# Varying a minibinder against a MarR-family regulator

The target was a putative bacterial transcriptional regulator of the MarR family.

Target sequence: MHAPAHPGEFITETYLEELGLSGRQLAAALGVAPSTVSRLLRGDSGVTGEMAVRLSAALGTSPELWMNMQKNYDLWEASQRVDVTQVHALWRAPGAEGSPDSPDSRITGGAS

Starting binder: SEKVKKELRQLLEDVLNKIAERAKEEGNPKKVKVRLKAVKKILERIEEEGVDLSRIISKAEALLQL

The predicted pose of the binder on its target:
Amino acid sequence: MHAPAHPGEFITETYLEELGLSGRQLAAALGVAPSTVSRLLRGDSGVTGEMAVRLSAALGTSPELWMNMQKNYDLWEASQRVDVTQVHALWRAPGAEGSPDSPDSRITGGAS
Amino acid sequence: SEKVKKELRQLLEDVLNKIAERAKEEGNPKKVKVRLKAVKKILERIEEEGVDLSRIISKAEALLQL
Repeated sequence: MHAPAHPGEFITETYLEELGLSGRQLAAALGVAPSTVSRLLRGDSGVTGEMAVRLSAALGTSPELWMNMQKNYDLWEASQRVDVTQVHALWRAPGAEGSPDSPDSRITGGAS
Repeated sequence: SEKVKKELRQLLEDVLNKIAERAKEEGNPKKVKVRLKAVKKILERIEEEGVDLSRIISKAEALLQL
């Protein structure tokens, strides 16, 4: 599974490249320092709630668009770092585990 | 949410349409293909996150065949 798109990469490819905008022009529009935008565009920082509001106002999106993209990236990054074999399940959510498809689950996978 | 997914689909389709229009105006196929490939990579990564972009990705592929 590949890394989800980082919000900075998305901004670069869908706004900066398409509108011919620089990171400095974006920073001016957002009312933040150029270094703040530089870190975001490089993937060295993420989108906070405050930044999501600024981006939504500047780029004409919902703030939820940015927060959802950041959430997906953060969950992926954590999944690469956290070793869950050292985590013990205290509760099995209903329907979270795969049910056996049949009494002999090794025969039919239906893998394509 | 579905609202965010719909917003994202519309935004990405608009980006692809702008690239296609520039291709007609500039007549520089190498520059257009570079942009199409970059945007297509973003489309594919977002689709893996659970946003249906199959129609938009197909459109990008069709443009790359020109």

All structures and binding outcomes here came from computation, and none was measured.

## 1. E7A and R35N

According to the prediction, the variant with E7A and R35N bound far worse than the starting design. Binder E7 had hydrogen-bonded to target S62, while binder R35 had formed salt bridges with target E13 and E18. Alanine cannot make those side-chain hydrogen bonds and asparagine has no charge, but with no reliable pose, the two losses could not be weighed.

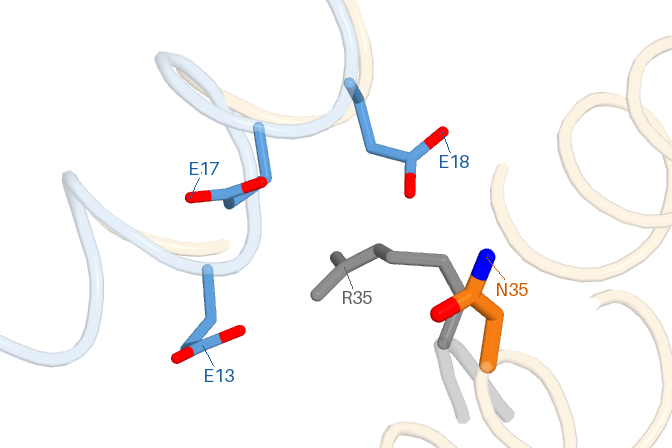
R35N near target E13, E17 and E18, overlaid on the parent's pose, with the old side chain gray, the new one orange and target residues blue. Only one of the repeated predictions is pictured each time, with dashes for its possible hydrogen bonds; a bond that most other predictions lack is treated as absent in the text.

## 2. L11I

With L11I, predicted affinity climbed. The leucine had rested against target F10 and Y15, whereas the isoleucine only grazed those residues, T61 and L65. Both side chains suit such a largely hydrophobic patch, and the lighter contacts did not explain the gain. This variant became the parent.

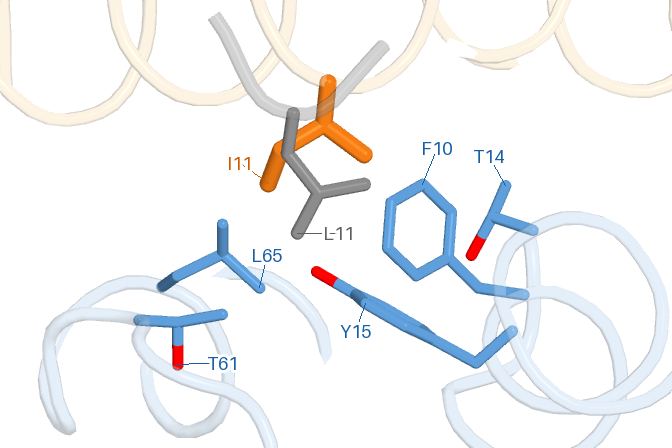
L11I among target F10, T14, Y15, T61 and L65.

## 3. R35W

The R35W substitution sharply reduced predicted affinity and left the binding pose uncertain. Arginine had reached into an acidic cluster of target E13, E17 and E18, also hydrogen-bonding to the backbone of E13. Tryptophan offered bulk without a positive charge, probably a poor trade there.

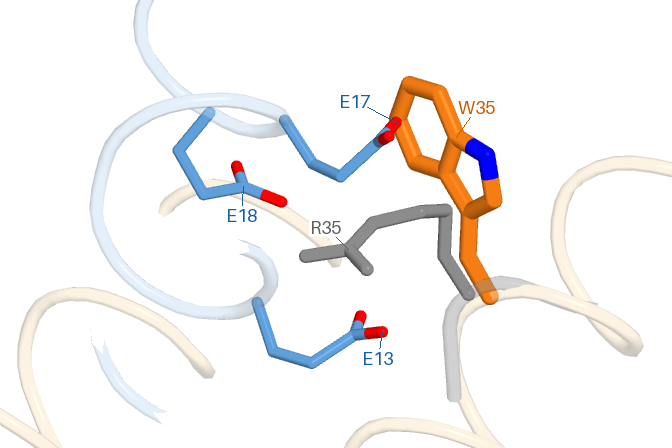
R35W overlaid on the parent's pose, beside target E13, E17 and E18.

## 4. R35Y and E49K

The variant carrying R35Y and E49K was predicted to bind far worse than the parent, and no dependable pose emerged. Tyrosine removed the charge facing the acidic cluster. Lysine reversed the charge of binder E49, which had touched target P4 and hydrogen-bonded to N72 and the backbone of A5. Either change could have been responsible.

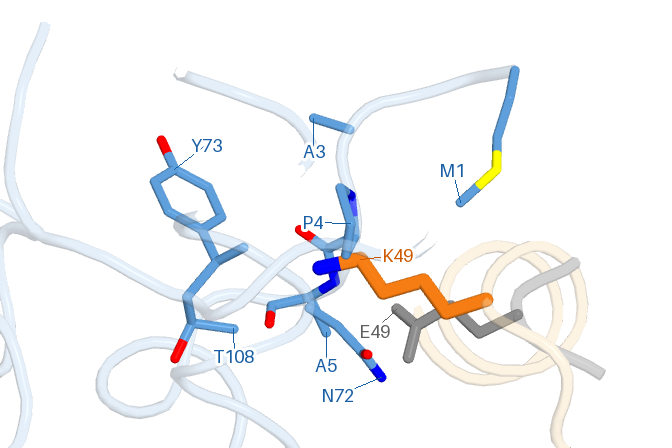
E49K overlaid on the parent's pose, near target P4, A5 and N72.

## 5. E7S

Once E7S was made, computed affinity fell steeply, and the binder could not be placed with confidence. The glutamate had lain along target T61, S62 and L65, hydrogen-bonding to both the side chain and backbone of S62. Serine can form hydrogen bonds too, but it was probably too short to reach these partners.

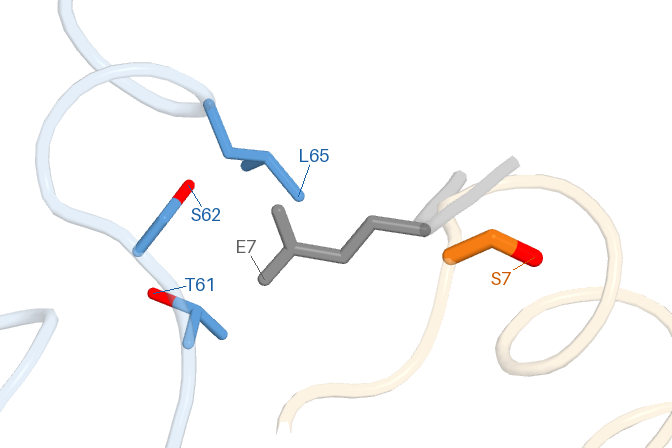
E7S overlaid on the parent's pose, opposite target T61, S62 and L65.

## 6. R35H and R45K

Together, R35H and R45K greatly reduced modelled affinity and gave no trustworthy pose. Histidine is shorter than arginine and mostly neutral, so it was unlikely to sustain the salt bridges of binder R35. Binder R45 had paired with target E9 and hydrogen-bonded to the backbone of A3 and P4. Lysine kept that charge, making R35H the likelier cause, although neither was tested alone.

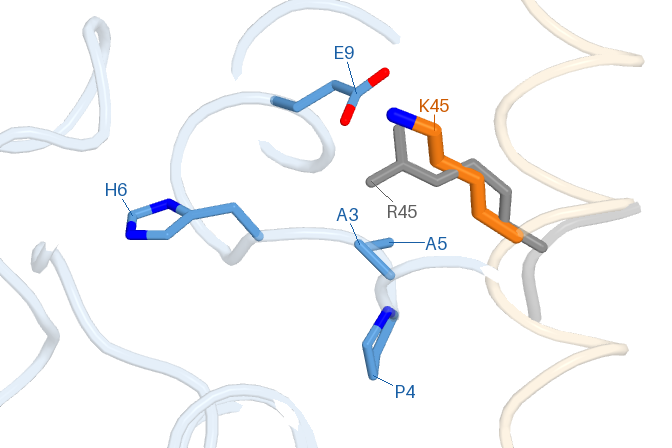
R45K overlaid on the parent's pose, near target A3, P4, A5 and E9.

## 7. I42K and E49R

The I42K and E49R variant was predicted to bind worse than the parent. Lysine 42 kept the isoleucine's contact with target E13, lost the one with E9, and formed no salt bridge with either. Arginine 49 still touched target P4 but traded the hydrogen bonds to A5 and N72 for contact with M1 and a bond to the backbone of H2. Binder E7 and L8 also let go of target L65, and binder L12 of target F10, which new contacts at binder I11 and V15 apparently did not offset.

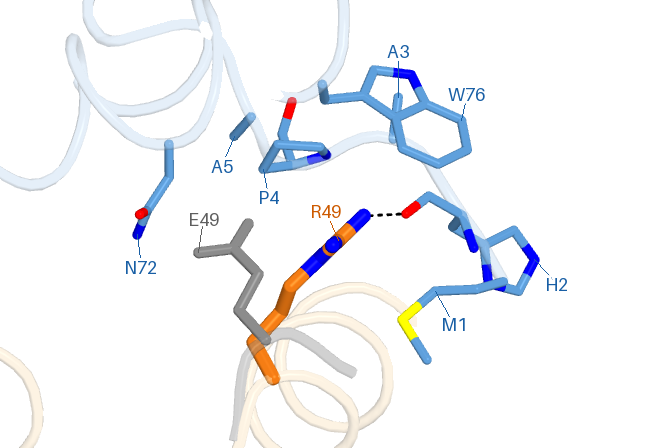
E49R beside target M1, H2, P4, A5 and N72.

## 8. L12R and E49K

With L12R and E49K, expected affinity dropped a long way, and the pose was unresolved. Binder L12 had leaned on target F10, so arginine put a charge into a hydrophobic contact. Lysine 49 again removed the glutamate that had bonded to target A5 and N72. Their separate effects remained unknown.

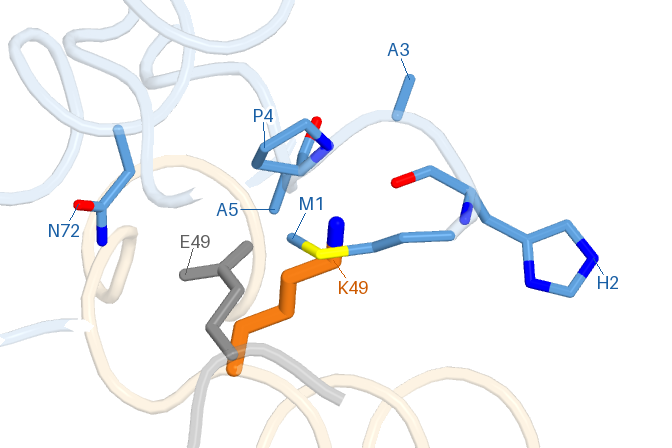
E49K overlaid on the parent's pose, near target H2, P4, A5 and N72.

## 9. I19K and E48K

The I19K and E48K substitutions reduced predicted affinity. Like the isoleucine before it, lysine 19 touched target E18, and it added a salt bridge there and a hydrogen bond to the backbone of E13. Lysine 48 retained a hydrogen bond to target H2. Binder R22 gained a salt bridge with target E17, but binder R35 lost its own bond to the E13 backbone. Lysine 19 may have competed with R35, though the contacts did not settle the matter.

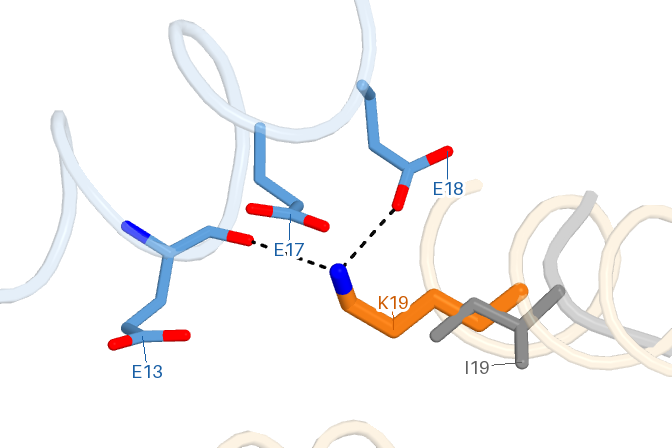
I19K facing target E13, E17 and E18.

## 10. I11K and K18E

In the prediction, the I11K and K18E variant bound far worse than the parent, without a convincing pose. The first substitution brought a charge to the patch around target F10, Y15 and L65. The second turned a lysine that had brushed target E18 into a like-charged glutamate. Both were plausible liabilities.

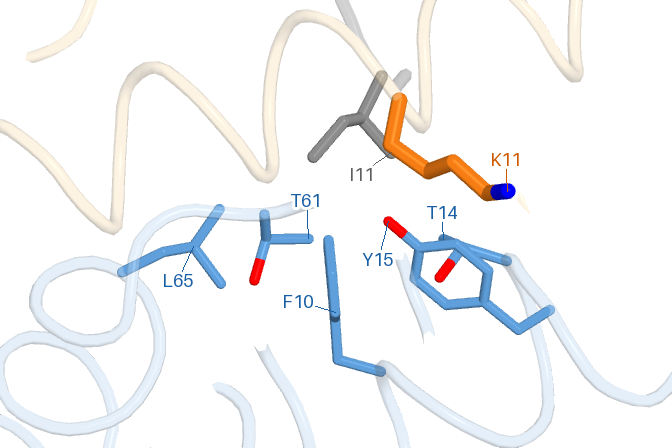
I11K overlaid on the parent's pose, among target F10, T14, Y15, T61 and L65.

## 11. K18R and V39I

When K18R and V39I were combined, modelled affinity rose. Arginine 18 kept a positive charge near target E18, touching it and T14 only lightly. Valine 39 had made no consistent contact, whereas the larger isoleucine reached target E13, although binder I42 lost touch with target E9. The added reach may have helped, but neither substitution was isolated. Both were carried into the new parent.

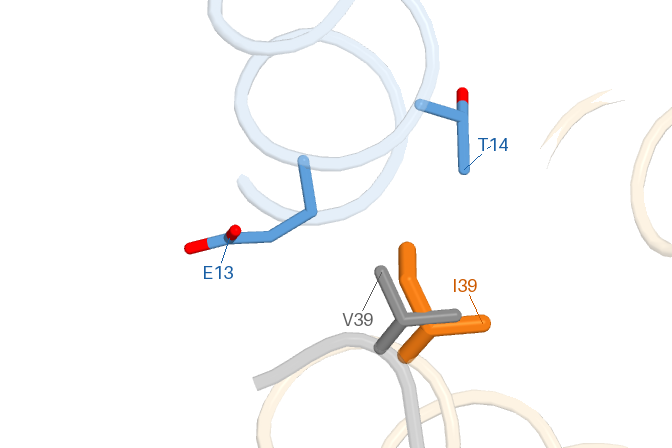
V39I next to target E13 and T14.

## 12. R35Y

On its own, R35Y greatly reduced predicted affinity. The tyrosine still hydrogen-bonded to the backbone of target E13 and lay against E17 and E18, but the arginine's salt bridges with E13 and E18 were gone. This suggested that filling the site was not enough without the positive charge.

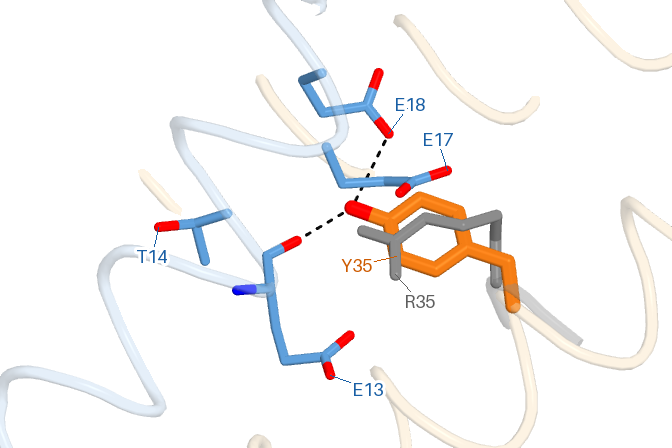
R35Y against target E13, T14, E17 and E18.

## 13. E48Q

The E48Q variant was predicted to bind about as well as the parent. The glutamate had only skimmed target H2, while glutamine hydrogen-bonded to its backbone. Binder I42 regained target E9, but binder E49 lost its hydrogen bonds to target A5 and N72. Position 48 apparently did not need its charge, and the parent stayed unchanged.

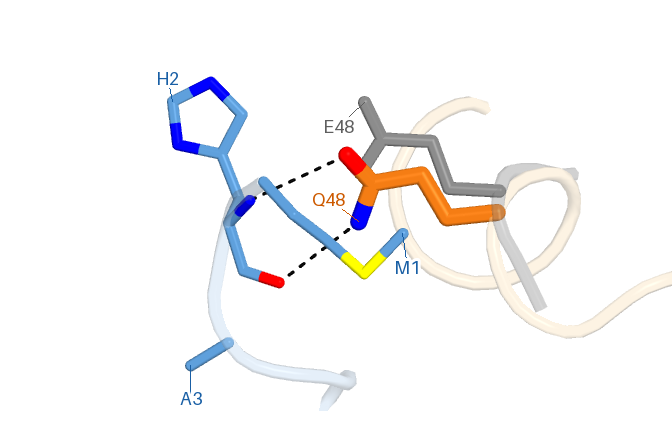
E48Q near target M1, H2 and A3.

## 14. L8E and I42F

With L8E and I42F, computed affinity fell sharply. Glutamate 8 still touched target F10 but lost the leucine's contact with L65, placing a charge by a hydrophobic surface. Phenylalanine 42 added target A5 and E9 to the isoleucine's F10 and E13. Meanwhile, binder K41 took over the salt bridge to target E9 from binder R45, binder I46 left target F10, and binder E49 left target P4. The misplaced charge, crowding by the ring, or both may have been to blame.

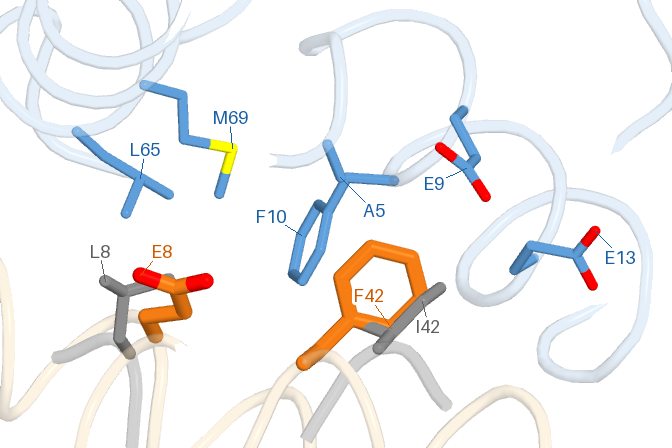
I42F and L8E with target A5, E9, F10, E13, L65 and M69.

## 15. R45K and I46E

The R45K and I46E substitutions enhanced predicted affinity. Lysine 45 preserved the salt bridge with target E9 and settled against A5, giving up the arginine's bond to the backbone of A3. Glutamate 46 dropped the isoleucine's contact with target F10 and only brushed A5 and M69. Binder I42 regained target E9, while binder E49 lost its hydrogen bonds to target A5 and N72 but stayed against N72. These shifts did not clearly explain the gain. The pair joined the parent.

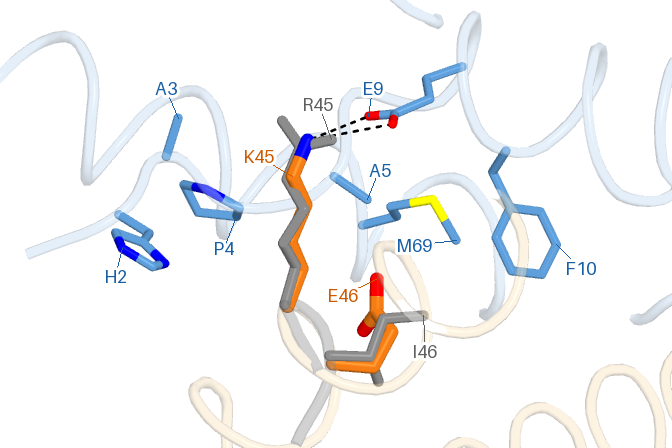
R45K and I46E near target A3, A5, E9, F10 and M69.

## 16. E7L

The E7L variant was predicted to bind far worse than the parent, and its placement was unreliable. Leucine might have suited nearby target L65, but its side chain could not reproduce the glutamate's hydrogen bonds to S62. Together with the serine result, this suggested that both reach and polarity mattered.

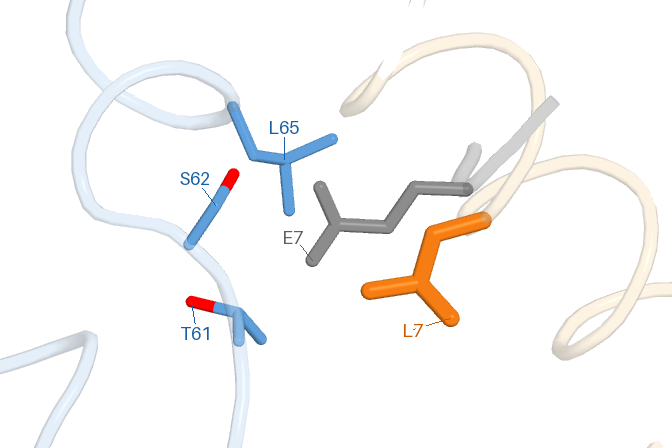
E7L overlaid on the parent's pose, opposite target T61, S62 and L65.

## 17. R35F

After R35F, expected affinity plunged, and no pose could be trusted. Phenylalanine could supply neither the arginine's salt bridges with target E13 and E18 nor its hydrogen bond to the E13 backbone. As with the other aromatic replacements, the missing charge was the likely reason.

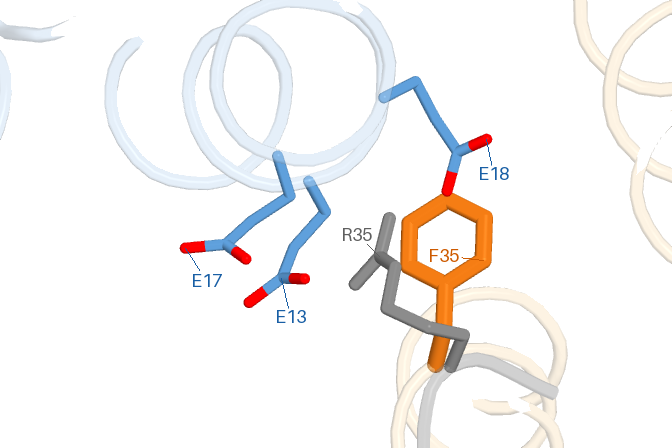
R35F overlaid on the parent's pose, beside target E13, E17 and E18.

## What the target wanted

The best design was variant 15, carrying L11I, K18R, V39I, R45K and I46E. It was predicted to bind far better than the starting design, with a confidently modelled interface.

Final binder: SEKVKKELRQILEDVLNRIAERAKEEGNPKKVKVRLKAIKKILEKEEEEGVDLSRIISKAEALLQL

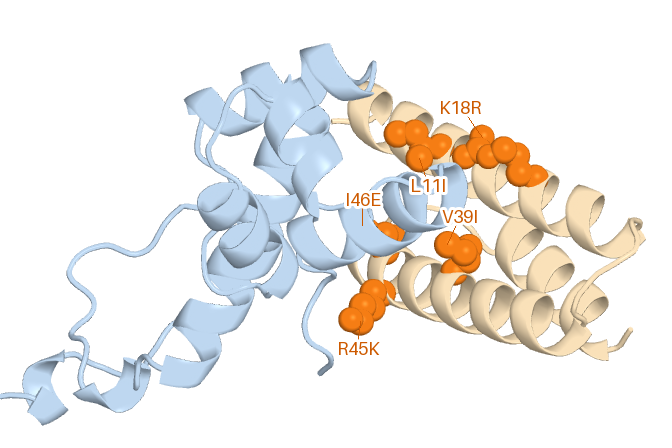
The final complex, with the target pale blue, the binder pale orange and side chains that differ from the start as orange spheres.

The predictions most clearly favored two polar anchors on the binder: arginine 35 at the acidic cluster of target E13, E17 and E18, and glutamate 7 hydrogen-bonded to target S62. Every variant that replaced either fared far worse, including single substitutions with aromatics at 35 and serine or leucine at 7.

They also favored aliphatic side chains around target F10, supplied by binder L8, I11, L12 and I42, with V4 and L8 covering target L65. Charges at 8, 11, 12 or 42 and a ring at 42 looked best avoided, although each was tested only alongside another substitution.

Around that core, the preferred design set binder V15, I19 and R22 against target E18, binder I39 against target E13, and a positive residue at 45 against target E9. Position 48 tolerated glutamine, and 46 accepted glutamate in company with K45. Variants adding a positive charge at 19, 48 or 49 all had lower predicted affinity, again in pairs, so the predictions favored keeping the existing salt bridges over simply making the binder more basic.